# Designing a minibinder against a bacterial four helix bundle protein

Target sequence: MKTANVVKDKSLAFGVRIVRMVRHLLKDSTYAEHPIFAQILKSGTSIGANIREAEHAESIDDFKHKLKIALKEANETLYWLEILFRSNYVSEKEYESMICDCTEINKILVSIINTLNKKSK

Starting binder: MDEDDESDDAEREKILEILNKKLDKVIKKIEKNPDPSAWEKLFKIITLIYAVENGFNVKEVIEILEEEEQ

Computed backbone of the complex, before any changes:
């Protein structure tokens, strides 16, 4: 593990995967489907954006708050991925792969928050 | 469970102790003067703690810690 910020790198890579997936979905879609694709695009790319915002936090509490927002976006993304899978927009193989990536980021965020919670008080 | 698990557990606990001490120092530094370099160090330390706690390559974590001592 040679990078200083694994969760930053993983969330950026995941955001790129989300952008690519949505681009593919839009090629074969009607305008009625675009709001769902826009939701997962926003939530999926916001994970990394909020992690980057945490580096400019004013306190440990502010840092945890920003990571909790990223966690909220990760959980929302998991929901939209399941919607896309159960609606036959993505294959089981792509769904499982995307869920795996998003869940790993989710676990790292929870672990960071929990570790910092143990240090307060 | 292989026969190295007890040795790995002891080594893991020693590394976690080191990482938690480093984390405590960075937290105190941030509480005095939060800046991006301190936050980056916090991310690194906490990510290493996560890796050790989840049984990822402990030897690789040791190498990273030794490189920082240089």
């Amino acid at each position: 593990m040679k990078t200083a910020n694994v969760v930053k790198d993983k969330s950026l890579a995941f955001g790129v995967r989300i952008v690519r997936m949505v681009r593919h979905l839009l090629k074969d879609s009607t305008y009625a489907e675009h709001p769902i694709f826009a939701q997962i695009l926003k939530s999926g790319t916001s994970i990394g954006a909020n992690i980057r915002e945490a580096e400019h936090a004013e306190s440990i509490d502010d840092f945890k708050h920003k990571l909790k927002i990223a966690l909220k976006e990760a959980n929302e993304t998991l929901y939209w991925l399941e919607i896309l899978f159960r609606s036959n927009y993505v294959s089981e193989k792509e769904y499982e792969s995307m869920i795996c990536d998003c869940t790993e980021i989710n676990k790292i965020l929870v672990s960071i928050i929990n570790t910092l919670n143990k240090k307060s008080k | 469970m292989d026969e190295d698990d007890e040795s790995d557990d002891a080594e893991r606990e020693k590394i976690l102790e080191i990482l938690n001490k480093k984390l405590d120092k960075v937290i105190k530094k941030i509480e005095k003067n939060p800046d991006p370099s301190a936050w980056e160090k916090l991310f690194k330390i906490i990510t290493l703690i996560y890796a050790v706690e989840n049984g990822f390559n402990v030897k690789e974590v040791i190498e990273i810690l030794e490189e920082e001592e240089q």

All structures here, and all verdicts on whether binding rises, falls or holds, come from computation rather than measurement.

## K to R at position 44, L to N at position 48

On the binder's second helix, K44 rests against target A4, while L48 has no steady partner. How does this mutant compare with the parent, the best design so far?

It is expected to bind about as well, so the parent stays. R44 lies against target T3 and N48 remains unengaged. Keeping a long, positive side chain probably changes little here.

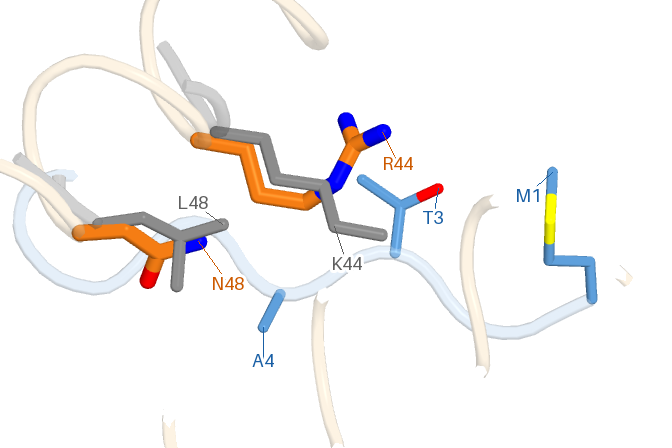
K to R at position 44 and L to N at position 48 near target T3 and A4, with old side chains gray, new ones orange and target residues blue. Only one of the repeated predictions is pictured each time, with dashes for its possible hydrogen bonds; a bond that most other predictions lack is treated as absent in the text.

## D to E at position 24, F to H at position 43

Binder D24, on the first helix, forms a salt bridge with target K119. F43, on the second, nestles among target N5, V7, I51, E55, F63, L67 and I112. What do a longer acid and a smaller ring do?

They are expected to hurt badly, and no reliable pose emerges. Polar histidine may suit this largely hydrophobic pocket poorly, though the acid could share the blame.

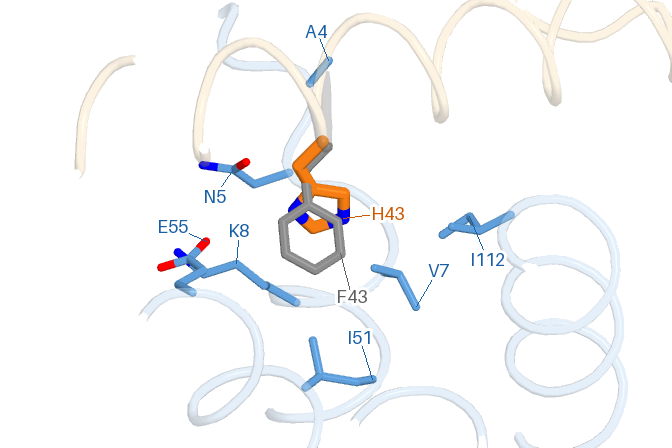
F to H at position 43, near target V7, I51 and I112.

## I to Y at position 46, E to Y at position 60

Binder I46, on the second helix, touches target I112 and L116; E60, on the third, makes no lasting contact. What comes of two tyrosines?

Predicted binding holds level, and neither is kept. Y46 hydrogen-bonds to target S111 and meets I112 and T115, while Y60 reaches target M1. Lost contacts, including binder F43's with target L67, may offset these gains.

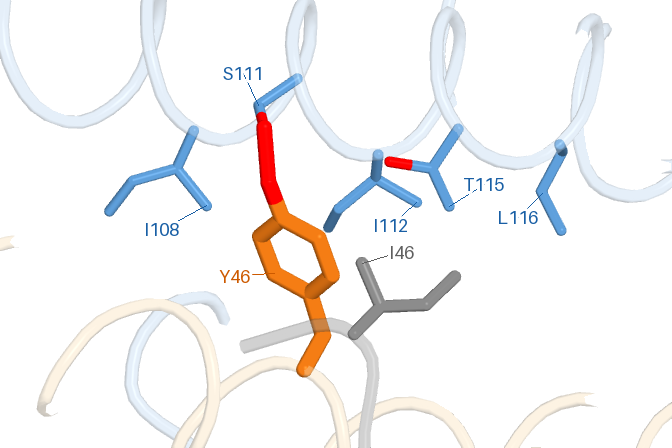
I to Y at position 46, near target S111, I112 and T115.

## I to F at position 27, I to M at position 30

Both first-helix isoleucines lean on target I60, and binder I27 also touches target K119. How do other hydrophobic residues fare?

The pair is expected to hurt severely, leaving no dependable placement. Shape may matter here as well as hydrophobicity, for either the interface or the binder's fold.

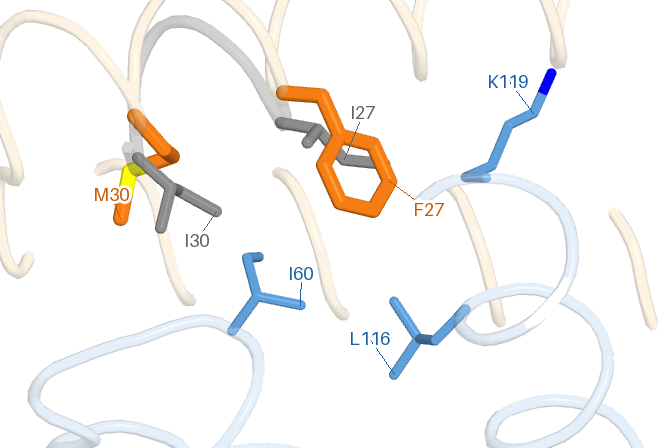
I to F at position 27 and I to M at position 30, near target I60 and K119.

## P to L at position 36, Y to T at position 50

In the binder's second helix, P36 grazes target E55 and H56, and Y50 lies across target K107, I108 and S111. What follows from replacing both?

A large loss of binding is predicted, with no trustworthy pose. Threonine probably cannot cover the ring's patch, and losing proline could also disturb the helix's start.

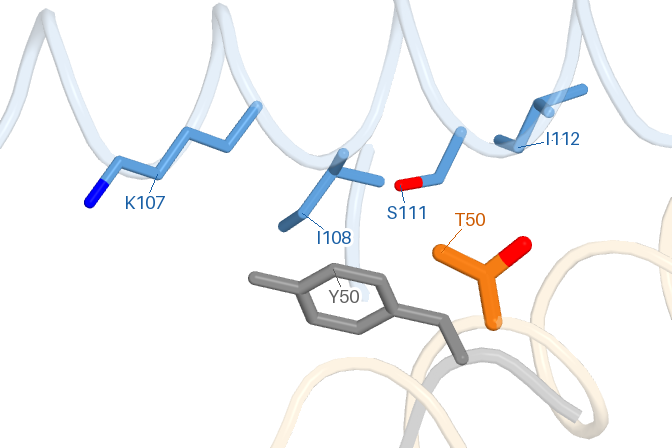
Y to T at position 50, near target K107, I108 and S111.

## P to Y at position 34, L to K at position 42

The binder's loop residue P34 touches target E58, and its second-helix L42 meets target F63. How does this mutant do?

Both together are expected to hurt greatly, and the docking becomes uncertain. A charge beside target F63 is plausibly costly, although the loop substitution may contribute.

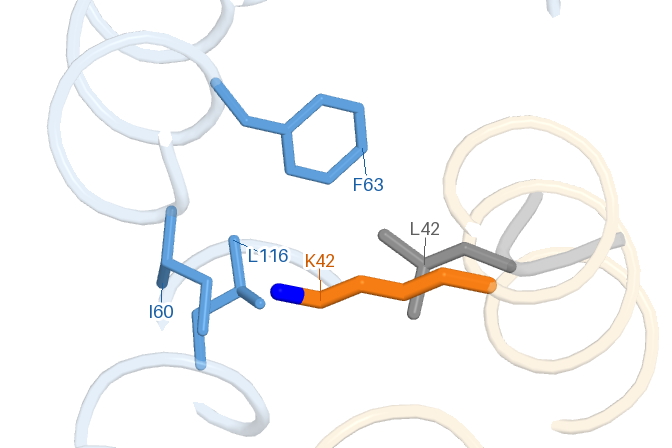
L to K at position 42, near target I60, F63 and L116.

## F to I at position 43, I to M at position 64

Binder F43 fills the pocket around target F63, while third-helix I64 has no regular partner. What happens without the ring?

Little change in binding is expected, and the parent stands. I43 retains only target N5 and F63, but binder M64 reaches target M1 and binder I46 adds target T115. The ring appears dispensable, perhaps helped by these gains.

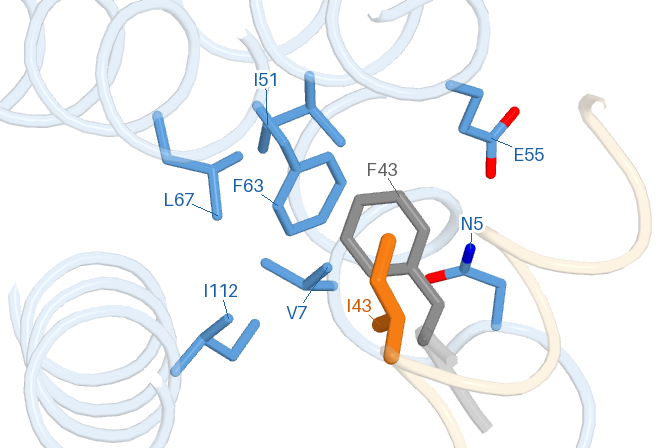
F to I at position 43, near target N5, V7 and F63.

## P to Q at position 34, E to D at position 60

Binder P34 sits against target E58, and binder E60 has no stable contact. What effect do these polar replacements have?

They are expected to hurt. Neither engages the target, and binder F43 slips from target L67 and I112. Proline may help set the loop's shape, which would also fit the earlier tyrosine mutant.

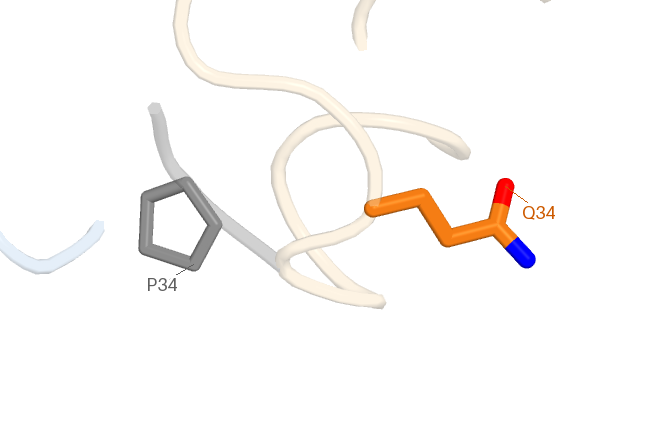
P to Q at position 34, with the old binder laid onto the new pose and no target residue close enough to draw.

## D to W at position 24, E to D at position 40

Binder D24 pairs with target K119, while second-helix E40 just brushes target N5. Where does this combination lead?

It is expected to hurt, and yields no convincing pose. Tryptophan cannot form the salt bridge, but the earlier glutamate mutant also lost its pose, so charge alone may be insufficient. Neither case isolates position 24.

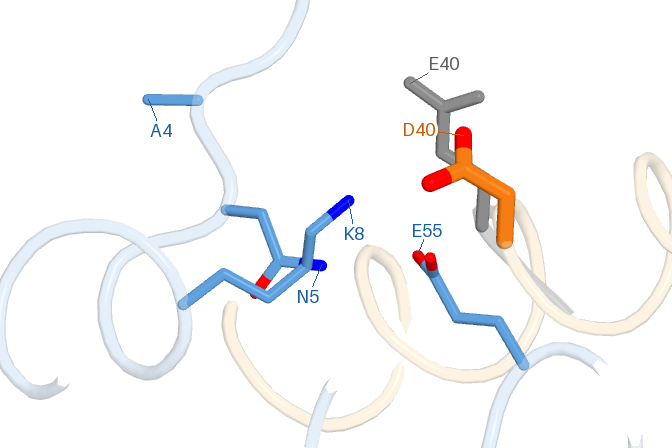
E to D at position 40, near target N5, K8 and E55.

## E to S at position 40, I to L at position 46

Binder E40 skims target N5, and binder I46 contacts target I112 and L116. What do serine and leucine bring?

They are expected to help, and this mutant becomes the parent. L46 adds target F63 and T115, S40 grazes target E55, and binder P34 leaves target E58. Leucine may fit the hydrophobic surface better, while serine may relieve repulsion from E55; the credit cannot be divided.

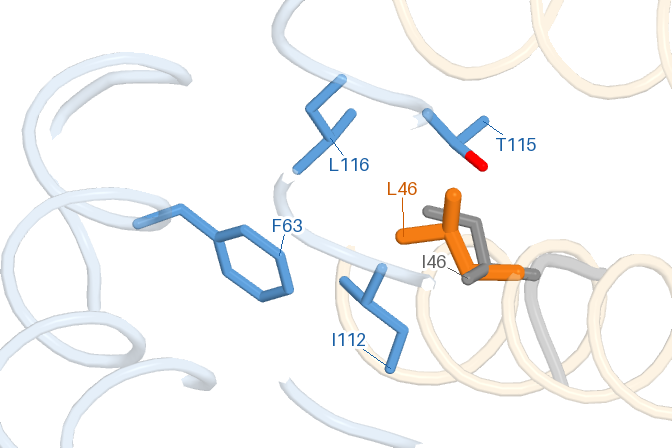
I to L at position 46, near target F63, I112, T115 and L116.

## L to F at position 23, F to V at position 43

The binder's first-helix L23 touches target K119, and its F43 now contacts target V7, I51, A54, E55, F63, L67 and I112. What if one grows and the other shrinks?

Predicted binding falls steeply. V43 keeps only target F63. F23 adds target L116, but binder D24 and I27 lose target K119, and binder I30 loses target I60. Valine may be too small, and the new ring may displace the first helix.

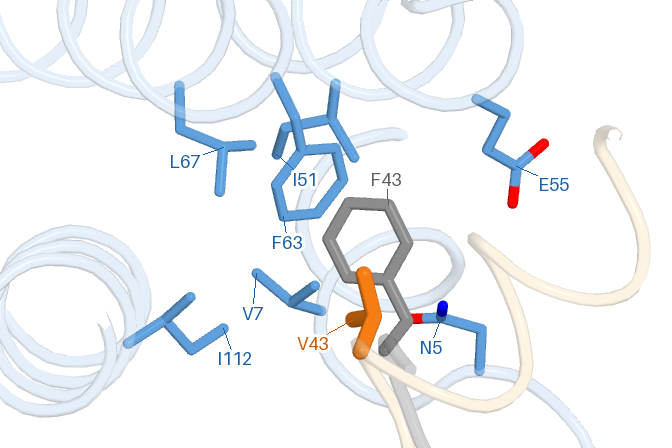
F to V at position 43, near target V7, I51 and F63.

## Y to S at position 50, I to S at position 64

Binder Y50 covers target K107, I108 and S111, while binder I64 lightly touches target T3. How do two serines compare?

They are expected to hurt. Binder S50 and E53 hydrogen-bond to target S111, and binder S64 to target T3. These bonds apparently do not repay the loss of larger side chains.

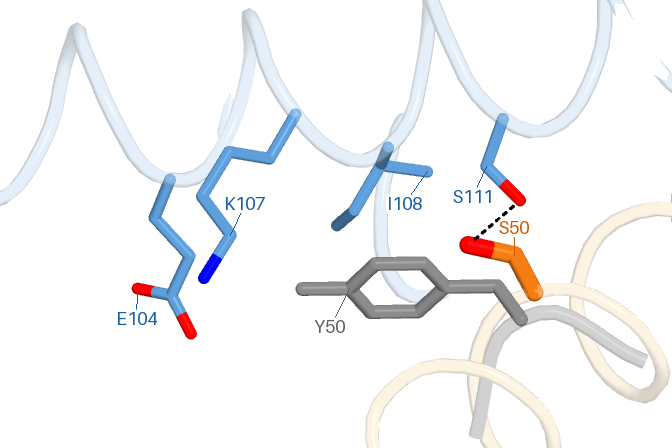
Y to S at position 50, near target K107, I108 and S111.

## W to F at position 39, L to I at position 42

Binder W39, on the second helix, lies against target E55, A57, S59, I60 and F63 and hydrogen-bonds to A57's backbone. Binder L42 touches target F63. What do these related residues change?

The expected effect is neutral, so the parent remains. Both keep their packing partners, though the hydrogen bond disappears. Binder P34 and P36 gain target E58 and H56 respectively, while binder Y50 loses target K107. That bond seems inessential.

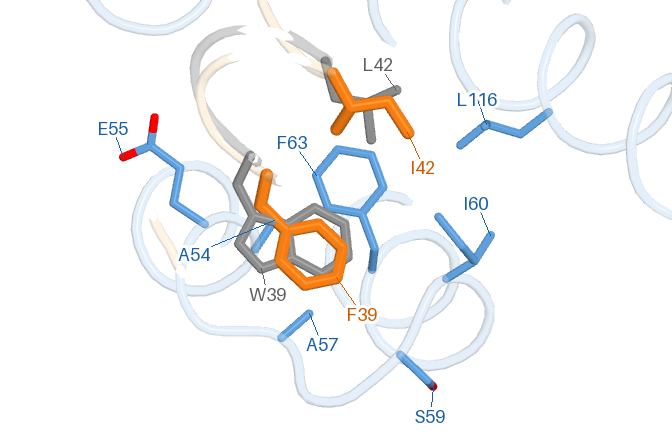
W to F at position 39 and L to I at position 42, near target A57, I60 and F63.

## L to F at position 23, E to R at position 53

Binder L23 rests on target K119, and second-helix E53 only skirts target S111. What results from a ring and a charge reversal?

The combination is expected to hurt. R53 hydrogen-bonds to target T115 but approaches positive K118. F23 adds target L116, while binder I27, I30 and L46 lose target K119, I60 and F63 respectively. The recurring first-helix losses suggest crowding by F23, and repulsion may add to the cost.

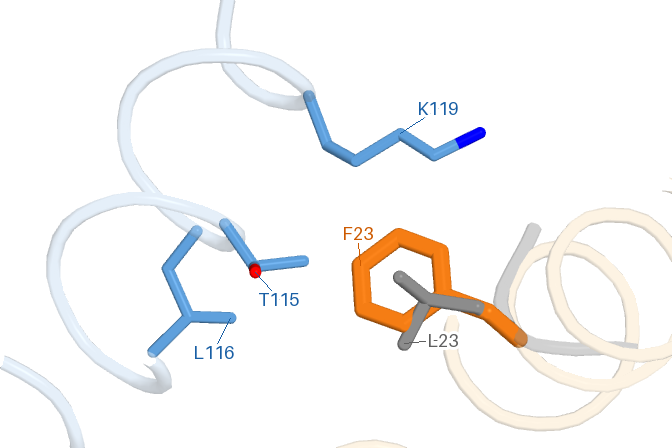
L to F at position 23, near target L116 and K119.

## L to D at position 23, Y to F at position 50

Binder L23 adjoins target K119, and binder Y50 spans target K107, I108 and S111. What does adding an acid while removing a hydroxyl do?

Weaker binding is predicted. D23 forms a salt bridge with target K119 and F50 keeps the same partners, but binder I30 loses target I60, and binder L42 and L46 lose target F63. Leucine at 23 may support the surrounding packing, though the hydroxyl could also matter.

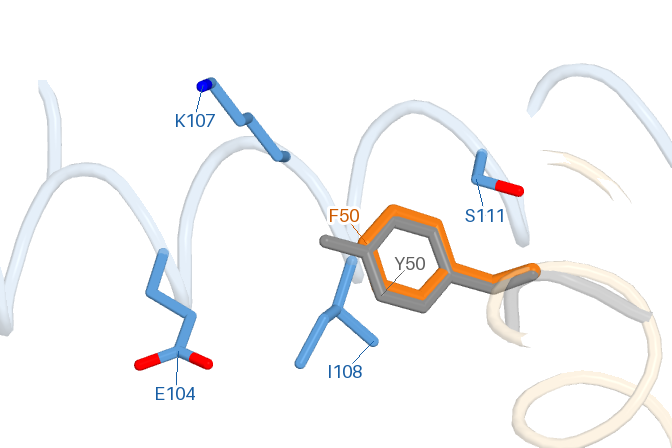
Y to F at position 50, near target K107, I108 and S111.

## W to H at position 39, Y to H at position 50

Binder W39 lies along the target's E55 to F63 stretch, and binder Y50 beside target I108. How does histidine serve at both sites?

It is expected to hurt sharply, with no credible pose. Smaller, more polar rings probably cover these surfaces poorly, but either substitution could be responsible.

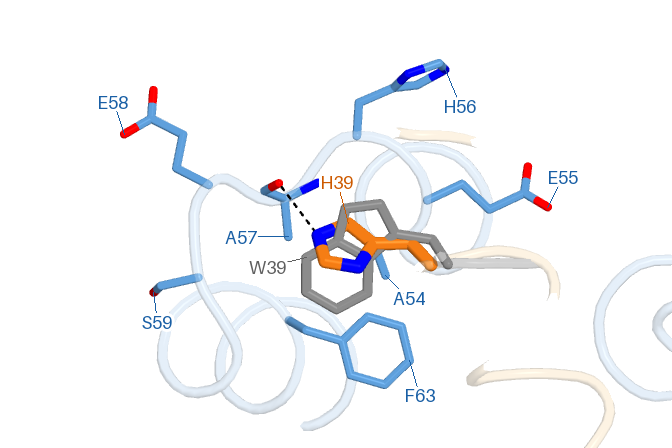
W to H at position 39, near target E55, A57 and F63.

## W to Y at position 39, F to L at position 43

Binder W39 packs along that same stretch and bonds to target A57's backbone, while binder F43 occupies the neighbouring pocket. What happens when both shrink?

The pair is expected to help, and both substitutions are kept. Y39 preserves the packing and bonds to target S59's backbone instead. L43 touches target V7, K8, E55 and F63. Binder S40 now hydrogen-bonds to target E55, binder T47 trades target V6 for A4, and binder L48 reaches target T3, although binder Y50 loses target K107. The second helix may seat better, with neither substitution separately creditable.

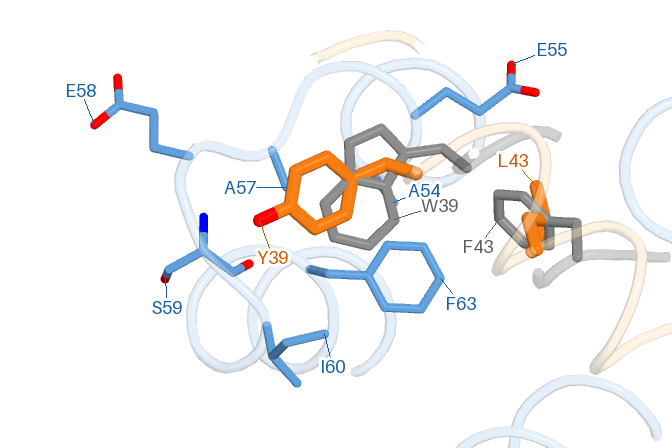
W to Y at position 39 and F to L at position 43, near target E55, S59 and F63.

## What this target wants from a binder

The best design overall carries Y39, S40, L43 and L46, and is predicted to bind far better than the start, with a confidently modelled interface.

Final binder: MDEDDESDDAEREKILEILNKKLDKVIKKIEKNPDPSAYSKLLKILTLIYAVENGFNVKEVIEILEEEEQ

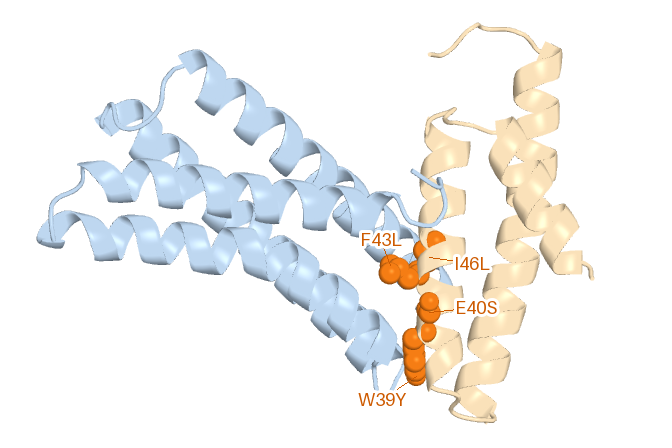
The final complex, with the target pale blue, the binder pale orange and side chains that differ from the start as orange spheres.

The predictions favor a hydrophobic second-helix face around target F63: tyrosine or another large aromatic at binder position 39, and leucines at 42, 43 and 46. They also favor a small polar residue at 40, beside target E55, and tyrosine at 50, over target I108 and S111. On the first helix, they favor keeping L23, D24, I27 and I30 against target K119 and I60.

Since substitutions came in pairs, the cautions are tentative. The predictions disfavor histidine at binder positions 39, 43 or 50, lysine at 42, valine at 43, small residues at 50, rings at 23 or 27, arginine at 53 and replacing P34. New hydrogen bonds or salt bridges are not expected to make up for lost packing.